The target was an Sm domain-containing protein from Nematocida, possibly just one domain of the full protein. The site combined an N-terminal helix with neighboring strands and loops, and the binder was a nanobody of 122 residues that met it through CDR2 and CDR3.

Target sequence: MEQISEFIDCPVSVRTYCGSNYYGTLLAIDQYLNIVLQNATIDSGIKKGFLFVKGSNILLLTLVE

Starting nanobody: QVQLQESGGGLVQAGDSLRLSCTTSGSTFGINVMGWFRQAPGEEREFGASISRGGLISYADSVKGRFTISRDNAKNTVYLQMNSLKAEDTAVYYCAAGSGLIVRDPDDYDYWGQGTQVTVSS

The two are predicted to dock like this:
Amino acid sequence: MEQISEFIDCPVSVRTYCGSNYYGTLLAIDQYLNIVLQNATIDSGIKKGFLFVKGSNILLLTLVE
Amino acid sequence: QVQLQESGGGLVQAGDSLRLSCTTSGSTFGINVMGWFRQAPGEEREFGASISRGGLISYADSVKGRFTISRDNAKNTVYLQMNSLKAEDTAVYYCAAGSGLIVRDPDDYDYWGQGTQVTVSS
């Protein structure tokens, strides 16, 4: 029931099929694996307070450290 | 050392069901995600499904709604329930283990089983 919440508020790394890498705090995830990252850093150095990542674009999601 | 052993493959008719099992032996330290891949002759390994230790599940579009992945952490076993099998599901099915949460690239898995053949005749 609360298995998804186990990873909420944890730092994560995301690699996408488009070749982008994102780093941030996992704020939300839905049943389609769409995620919202808080305080995200994009590979290019761009920072976002919130970043939405479509689940179909996720190649790798992993906890940081 | 971690070793993975698949079982449950076989020859079935289109529309049938099969359940694959993959048992992990050895140390499971650092293992989180477990997944199922498949490989038809002359093709690359294709992602089927993955499940994290905490139950976060991902499916390939080609199997979504027909296949169900589950795990029994007490038995160190992951299962793949395959329903409504089609001829195009014919492949060698491989179990894999790694440290990520959602992992769709075979190169991001650290350990692999030997594979089990699934053949679906029409």
């Amino acid at each position: 029931m609360e298995q998804i919440s186990e990873f909420i508020d944890c730092p994560v790394s995301v690699r996408t099929y488009c070749g982008s890498n994102y780093y941030g705090t996992l704020l939300a995830i839905d049943q389609y694996l769409n995620i919202v990252l808080q305080n995200a850093t994009i590979d290019s150095g761009i920072k976002k307070g919130f970043l939405f990542v479509k689940g179909s674009n996720i190649l790798l999601l992993t906890l940081v450290e | 050392q971690v070793q993975l052993q698949e079982s449950g493959g076989g020859l079935v008719q289109a529309g049938d069901s099969l359940r694959l099992s993959c048992t992990t032996s050895g140390s499971t330290f650092g293992i989180n995600v477990m997944g199922w891949f498949r490989q038809a002759p002359g093709e690359e390994r294709e992602f089927g499904a993955s499940i994290s230790r905490g139950g976060l599940i991902s499916y390939a579009d080609s199997v979504k709604g027909r296949f169900t992945i589950s795990r029994d952490n007490a038995k160190n076993t992951v299962y793949l329930q395959m329903n409504s099998l089609k001829a195009e599901d014919t492949a060698v099915y491989y179990c894999a283990a790694g440290s990520g949460l959602i992992v769709r690239d075979p190169d991001d898995y650290d350990y692999w089983g030997q594979g089990t053949q699934v053949t679906v005749s029409s």

Residues are numbered sequentially along each chain, not by an antibody scheme. All structures and outcomes came from computation, and none from experiment. Each round made replacements in the nanobody and was compared with the parent, the best design up to that point.

The first round made S58G in CDR2, where the serine only grazed target Leu33. The variant was predicted to bind about as well as the parent, which was retained. Glycine kept the same light contact, and binder Arg53 gained a salt bridge to target Glu6. The serine side chain probably contributed little.

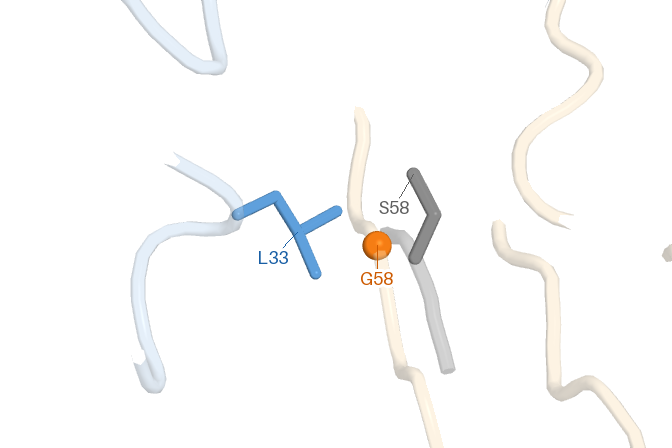
S58G beside target Leu33, with the old side chain in gray, the new one in orange and target residues in blue. Here and below, any dashes link polar atoms that lie close in one sampled model; the discussion ignores those that don't recur across predictions.

Round two tried G100L in CDR3, at a glycine that brushed target Leu61 and Thr62. Predicted binding was far worse, and no reliable pose emerged. Leucine may have been too bulky so close to the target strand, although there were no trustworthy contacts to confirm this.

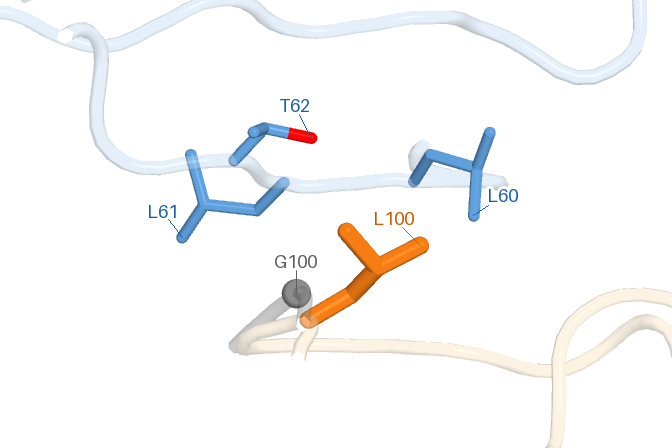
G100L with target Leu60, Leu61 and Thr62.

Round three made G54H in CDR2, where glycine lay lightly against Gln3, Glu6 and Phe7 of the target helix. This design was predicted to bind better and became the parent. The histidine packed against target Gln3 and Phe7, suggesting that its flat ring filled space that glycine had left empty.

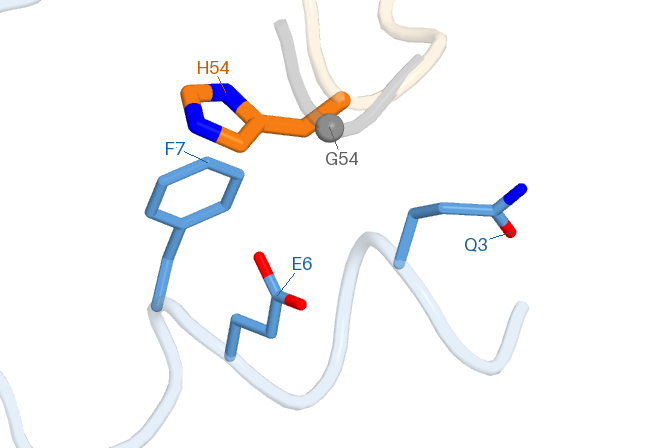
G54H with target Gln3, Glu6 and Phe7.

Round four combined L56F, S58G, G100Q and D108E. Binder Leu56 had packed against target Ile4, Phe7 and Ile29, while Ser58 and Gly100 made only glancing contacts. Binder Asp108 had formed a salt bridge with target Arg15 and rested on Leu60. The combination was predicted to bind far worse and could not be placed confidently. S58G had been neutral alone, so suspicion fell on the other three.

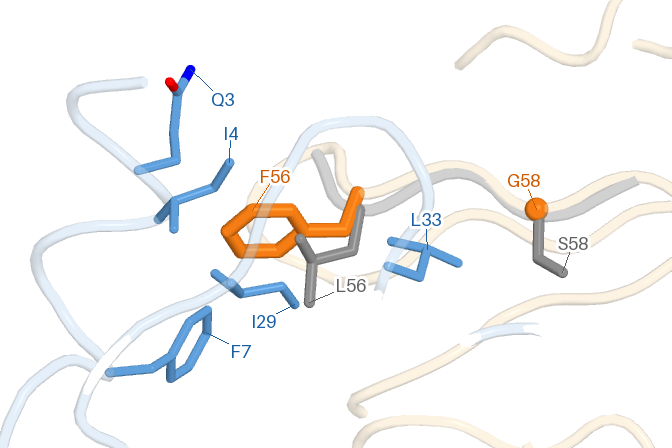
L56F and S58G laid onto the parent's pose, near target Ile4, Phe7, Ile29 and Leu33.

Round five brought L56R, I57R, S99P and R104K. Binder Leu56 sat in its hydrophobic patch, and Ile57 and Ser99 skimmed target Leu33 and Thr62, respectively. Binder Arg104 packed on target Tyr17 and Leu59 and hydrogen-bonded to the backbone at Gly55, Ile58 and Leu59. The prediction was for far worse binding, with no dependable pose. A charge in the hydrophobic patch, a proline constraining CDR3 and the loss of arginine's branched hydrogen-bonding tip were all plausible causes.

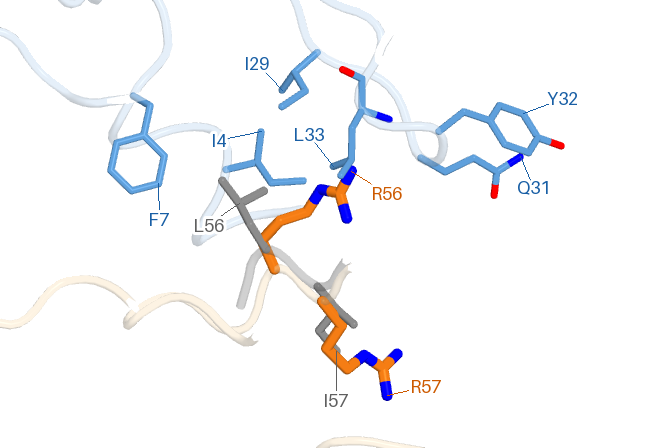
L56R and I57R laid onto the parent's pose, near target Ile4, Phe7, Ile29 and Leu33.

In round six, L56H and R104L were joined by L101M and V103L. Binder Leu101 had packed against target Phe7, Leu61 and Leu63, pairing its backbone with Leu61, and Val103 had rested on target Leu60. This variant was predicted to bind far worse, and its placement was uncertain. Leucine at binder position 104 could not supply arginine's side-chain hydrogen bonds, but no single cause was isolated.

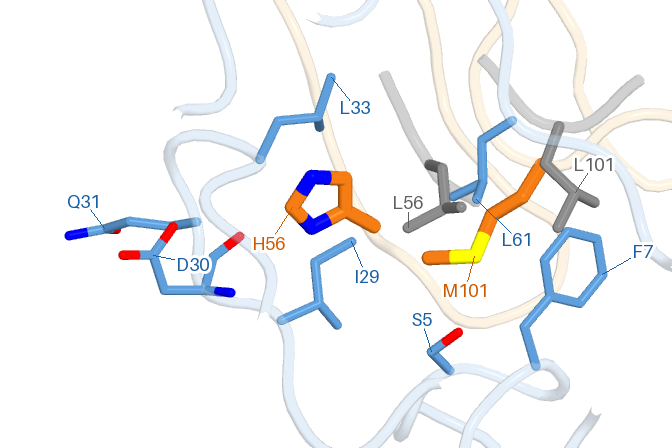
L101M and L56H with target Phe7, Ile29, Leu33 and Leu61.

Round seven tested L56F, S58T, G100S and D108W, revisiting the binder's hydrophobic contact with target Ile4, Phe7 and Ile29, its two glancing contacts and a salt bridge to Arg15. Binding was predicted to be far worse, without a credible pose. Tryptophan could not form that salt bridge, and phenylalanine may have crowded the patch.

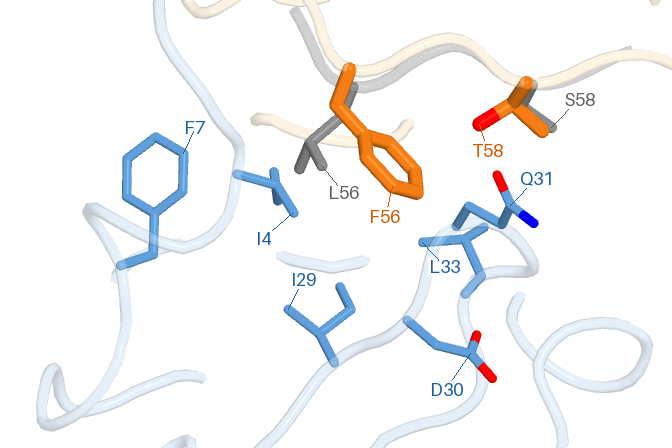
L56F and S58T with target Ile4, Phe7, Ile29 and Leu33.

Round eight made R104H alone, replacing the arginine that lay on target Tyr17 and reached the backbone of Gly55 and Ile58. It was predicted to bind far worse. Histidine kept the packing and the bonds to target Ile58 and Leu59, and even added a hydrogen bond to Tyr17, but it lost Gly55. Arginine's reach therefore seemed important, perhaps together with its positive charge, which suits backbone carbonyl oxygens.

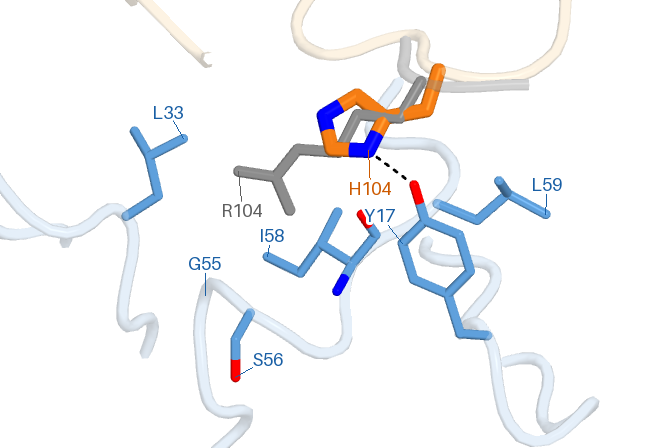
R104H with target Tyr17, Gly55, Ile58 and Leu59.

Round nine isolated D108E, at the aspartate touching target Arg15 and Leu60. The model predicted worse binding. Glutamate preserved both contacts, while binder Arg53 gained a salt bridge to target Glu2 and binder His54 packed against that same residue. These contacts did not explain the decline.

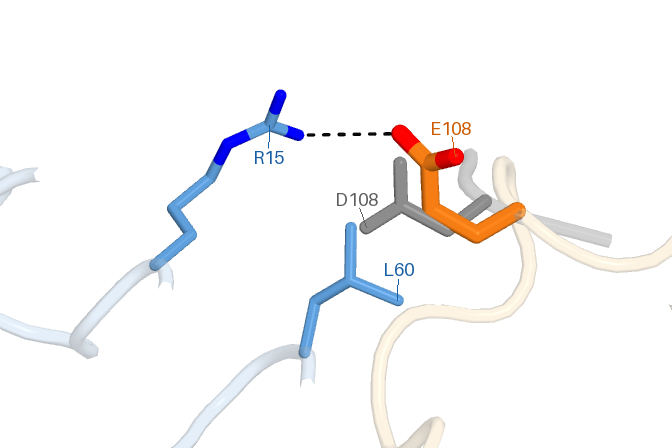
D108E with target Arg15 and Leu60.

Round ten made I57T, at a CDR2 residue on the fringe of target Leu33. The variant was predicted to bind worse. Threonine made the same faint contact, leaving the reason unclear.

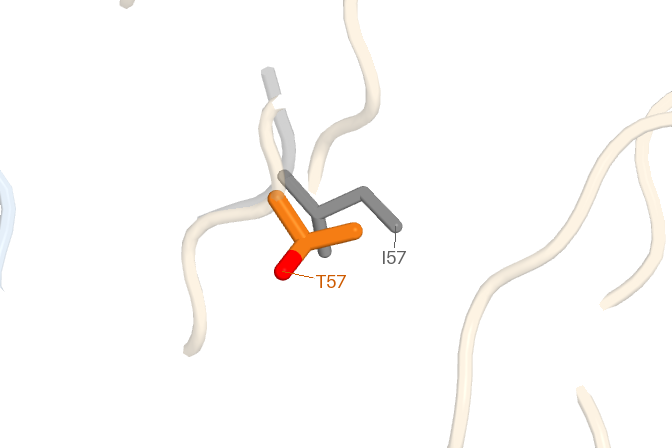
I57T, with no target residue close enough to be drawn.

Round eleven combined G100A, V103N and D108E. The glycine had brushed target Leu61 and Thr62, the valine had packed on Leu60, and the aspartate had touched both Leu60 and Arg15. Together they were predicted to bind better, and all three passed into the new parent. Alanine added a light touch on target Leu60, asparagine and glutamate kept their predecessors' contacts, and the Glu2 contacts of round nine returned. Since D108E alone had been unfavorable, the gain probably depended on one or both of its companions.

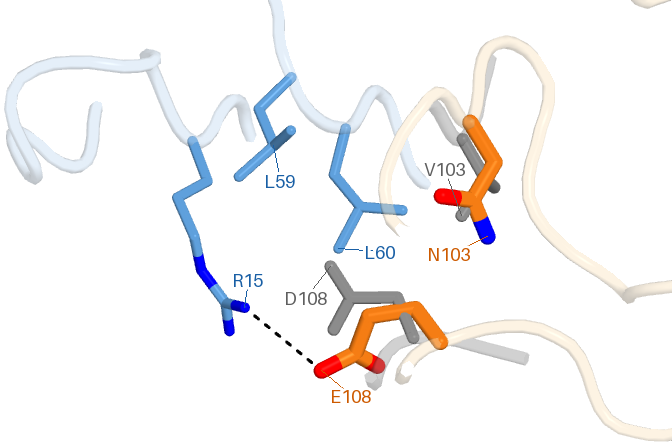
D108E and V103N with target Arg15, Leu59 and Leu60.

Round twelve introduced R53K, A100D and R104N. Binder Arg53 had formed salt bridges with target Glu2 and Glu6, Ala100 had skimmed the strand from Leu60 to Thr62, and Arg104 had held its backbone bonds. Predicted binding became far worse. Lysine lost the salt bridges, and asparagine hydrogen-bonded to target Tyr17 but no longer reached Gly55 or Ile58. Aspartate gained packing and a hydrogen bond at target Thr62, which apparently could not offset those losses.

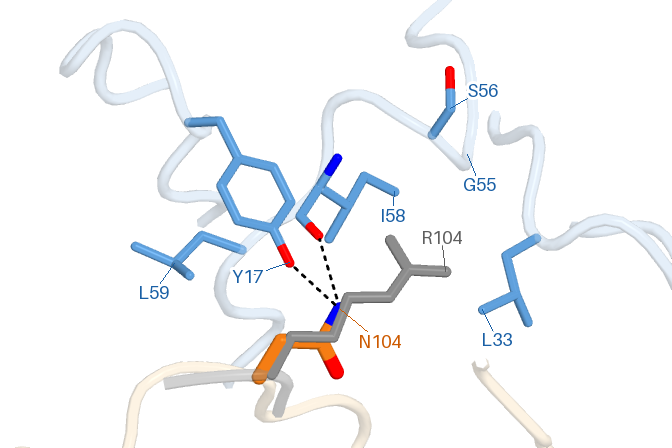
R104N with target Tyr17, Gly55, Ile58 and Leu59.

Round thirteen made R53Q, L101V and D105G. The arginine had paired with target Glu2 and Glu6, the leucine had packed on Phe7, Leu61 and Leu63, and the aspartate had rested on Leu59. This set was predicted to bind far worse. Valine kept the leucine's partners, but glutamine made no steady contact and glycine hardly reached target Leu59. Losing both charged side chains was the likelier cause.

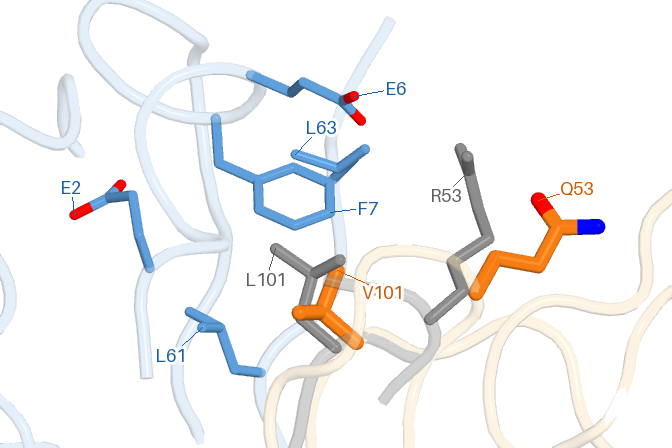
L101V and R53Q with target Glu2, Glu6, Phe7, Leu61 and Leu63.

Round fourteen tried L101I, I102V and R104L. Binder Leu101 and Ile102 both paired with the backbone of target Leu61, with Ile102 also packing on Leu33 and Ile58, while Arg104 bonded to Gly55 and Ile58. Worse binding was predicted. The pairing survived and Ile101 kept the leucine's contacts, but valine lost target Ile58, and Leu104 retained only its backbone bond to target Leu59. Those two shortened side chains probably accounted for the decline.

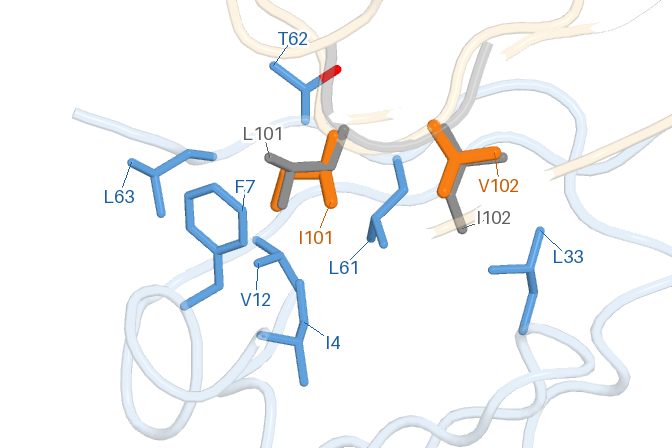
I102V and L101I with target Phe7, Leu33, Leu61 and Leu63.

Round fifteen made D105F, at an aspartate that packed on target Leu59 and, in the starting design, had also formed a salt bridge with Arg15. The variant was predicted to bind far worse. Despite its size, phenylalanine only grazed those two residues, suggesting that a small acid suited this spot beside a positive charge better than a hydrophobic ring did.

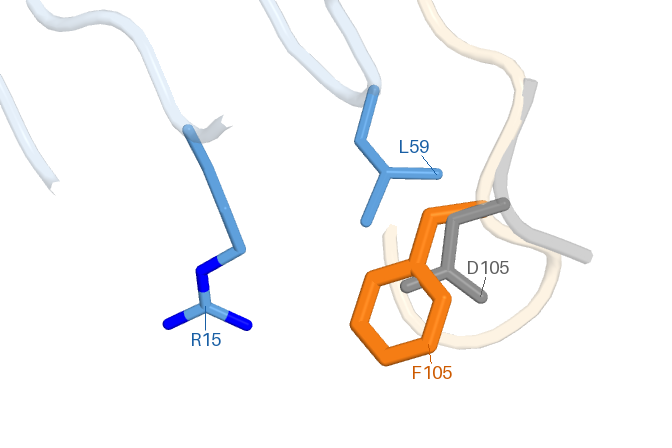
D105F with target Arg15 and Leu59.

Round sixteen combined F29S, V33I, I57T and L101I. The first two residues, in CDR1, had no steady target contact. Binder Ile57 grazed target Gln31 and Leu33, and Leu101 packed on Phe7, Leu61 and Leu63. The result was predicted to bind better and became the parent, with all four replacements. Their contacts were unchanged, although binder Leu56 gained target Met1 and binder Arg53 lost its salt bridge to Glu2. I57T had been unfavorable alone, and the gain, perhaps a subtle change in loop shape, could not be assigned to one replacement.

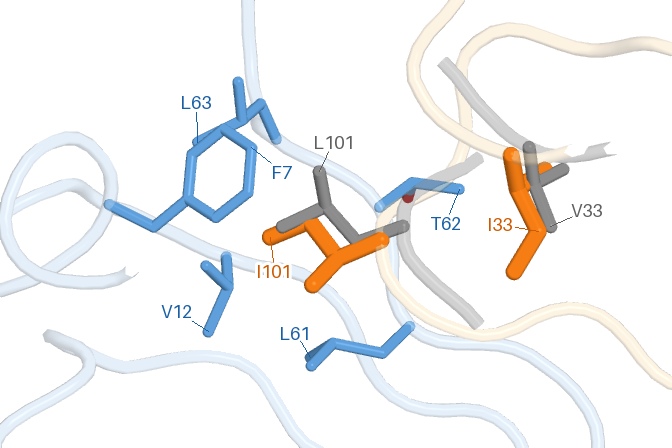
L101I and V33I with target Phe7, Val12, Leu61 and Leu63.

Round seventeen tested I101L, I102M and D105G. The two isoleucines had flanked target Leu61, with Ile102 also against Leu33 and Ile58, and the aspartate had touched Leu59 and again paired with Arg15. Binding was predicted to be far worse. Leucine kept its predecessor's contacts, but methionine lost packing on target Ile58 and Leu61, and glycine lost the salt bridge. Binder Leu56 also slipped from target Met1 and Ile29, suggesting a broader loosening.

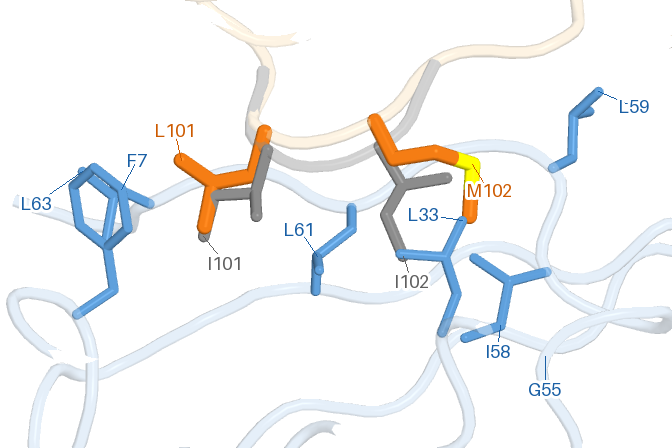
I102M and I101L with target Phe7, Leu33, Ile58 and Leu61.

Round eighteen made L56G, A100Q and I102V. The leucine had packed on target Met1, Ile4, Ile29 and Leu33, the alanine had skimmed Leu60 to Thr62, and the isoleucine had contacted Leu33, Ile58 and Leu61. This variant was predicted to bind far worse. Valine kept those partners and glutamine packed on target Thr62, but glycine merely brushed Gln31 and Leu33. Emptying the hydrophobic patch was the most plausible cause.

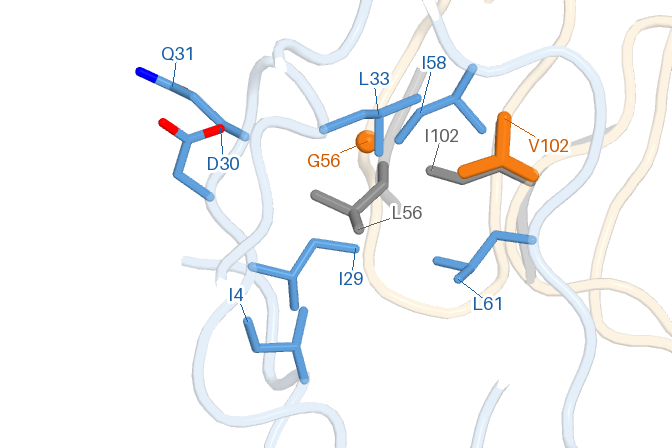
I102V and L56G with target Ile4, Ile29, Leu33, Ile58 and Leu61.

The best design overall came from round sixteen and carried F29S, V33I, G54H, I57T, G100A, L101I, V103N and D108E. It had a confidently modelled interface and was predicted to bind far better than the starting nanobody.

Final nanobody: QVQLQESGGGLVQAGDSLRLSCTTSGSTSGINIMGWFRQAPGEEREFGASISRHGLTSYADSVKGRFTISRDNAKNTVYLQMNSLKAEDTAVYYCAAGSAIINRDPDEYDYWGQGTQVTVSS

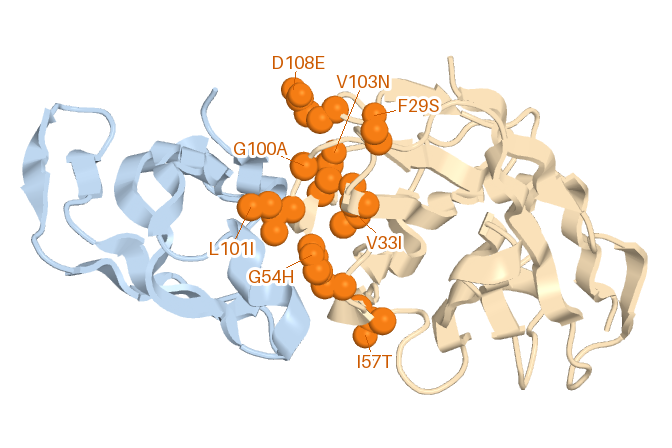
The final complex, with the target in pale blue, the binder in pale orange and side chains that differ from the start as orange spheres.

The predictions favored a CDR3 that paired its backbone with target Leu59 and Leu61 and carried branched hydrophobic side chains at binder positions 101 and 102, facing target Phe7, Leu33, Ile58, Leu61 and Leu63. They favored arginine at binder position 104, reaching the backbone of target Gly55 and Ile58, and acids at binder positions 105 and 108 beside target Arg15. In CDR2, the preferred residues were Arg53 opposite target Glu6, His54 against target Gln3 and Phe7, and Leu56 in the patch around target Ile4, Ile29 and Leu33.

The clearest things to avoid, each predicted to weaken binding greatly on its own, were leucine at binder position 100, where glycine or alanine fitted, histidine at 104 and phenylalanine at 105. Every variant that replaced binder Arg53, Leu56 or Ile102 was also predicted to bind worse, although those replacements were only tested alongside others.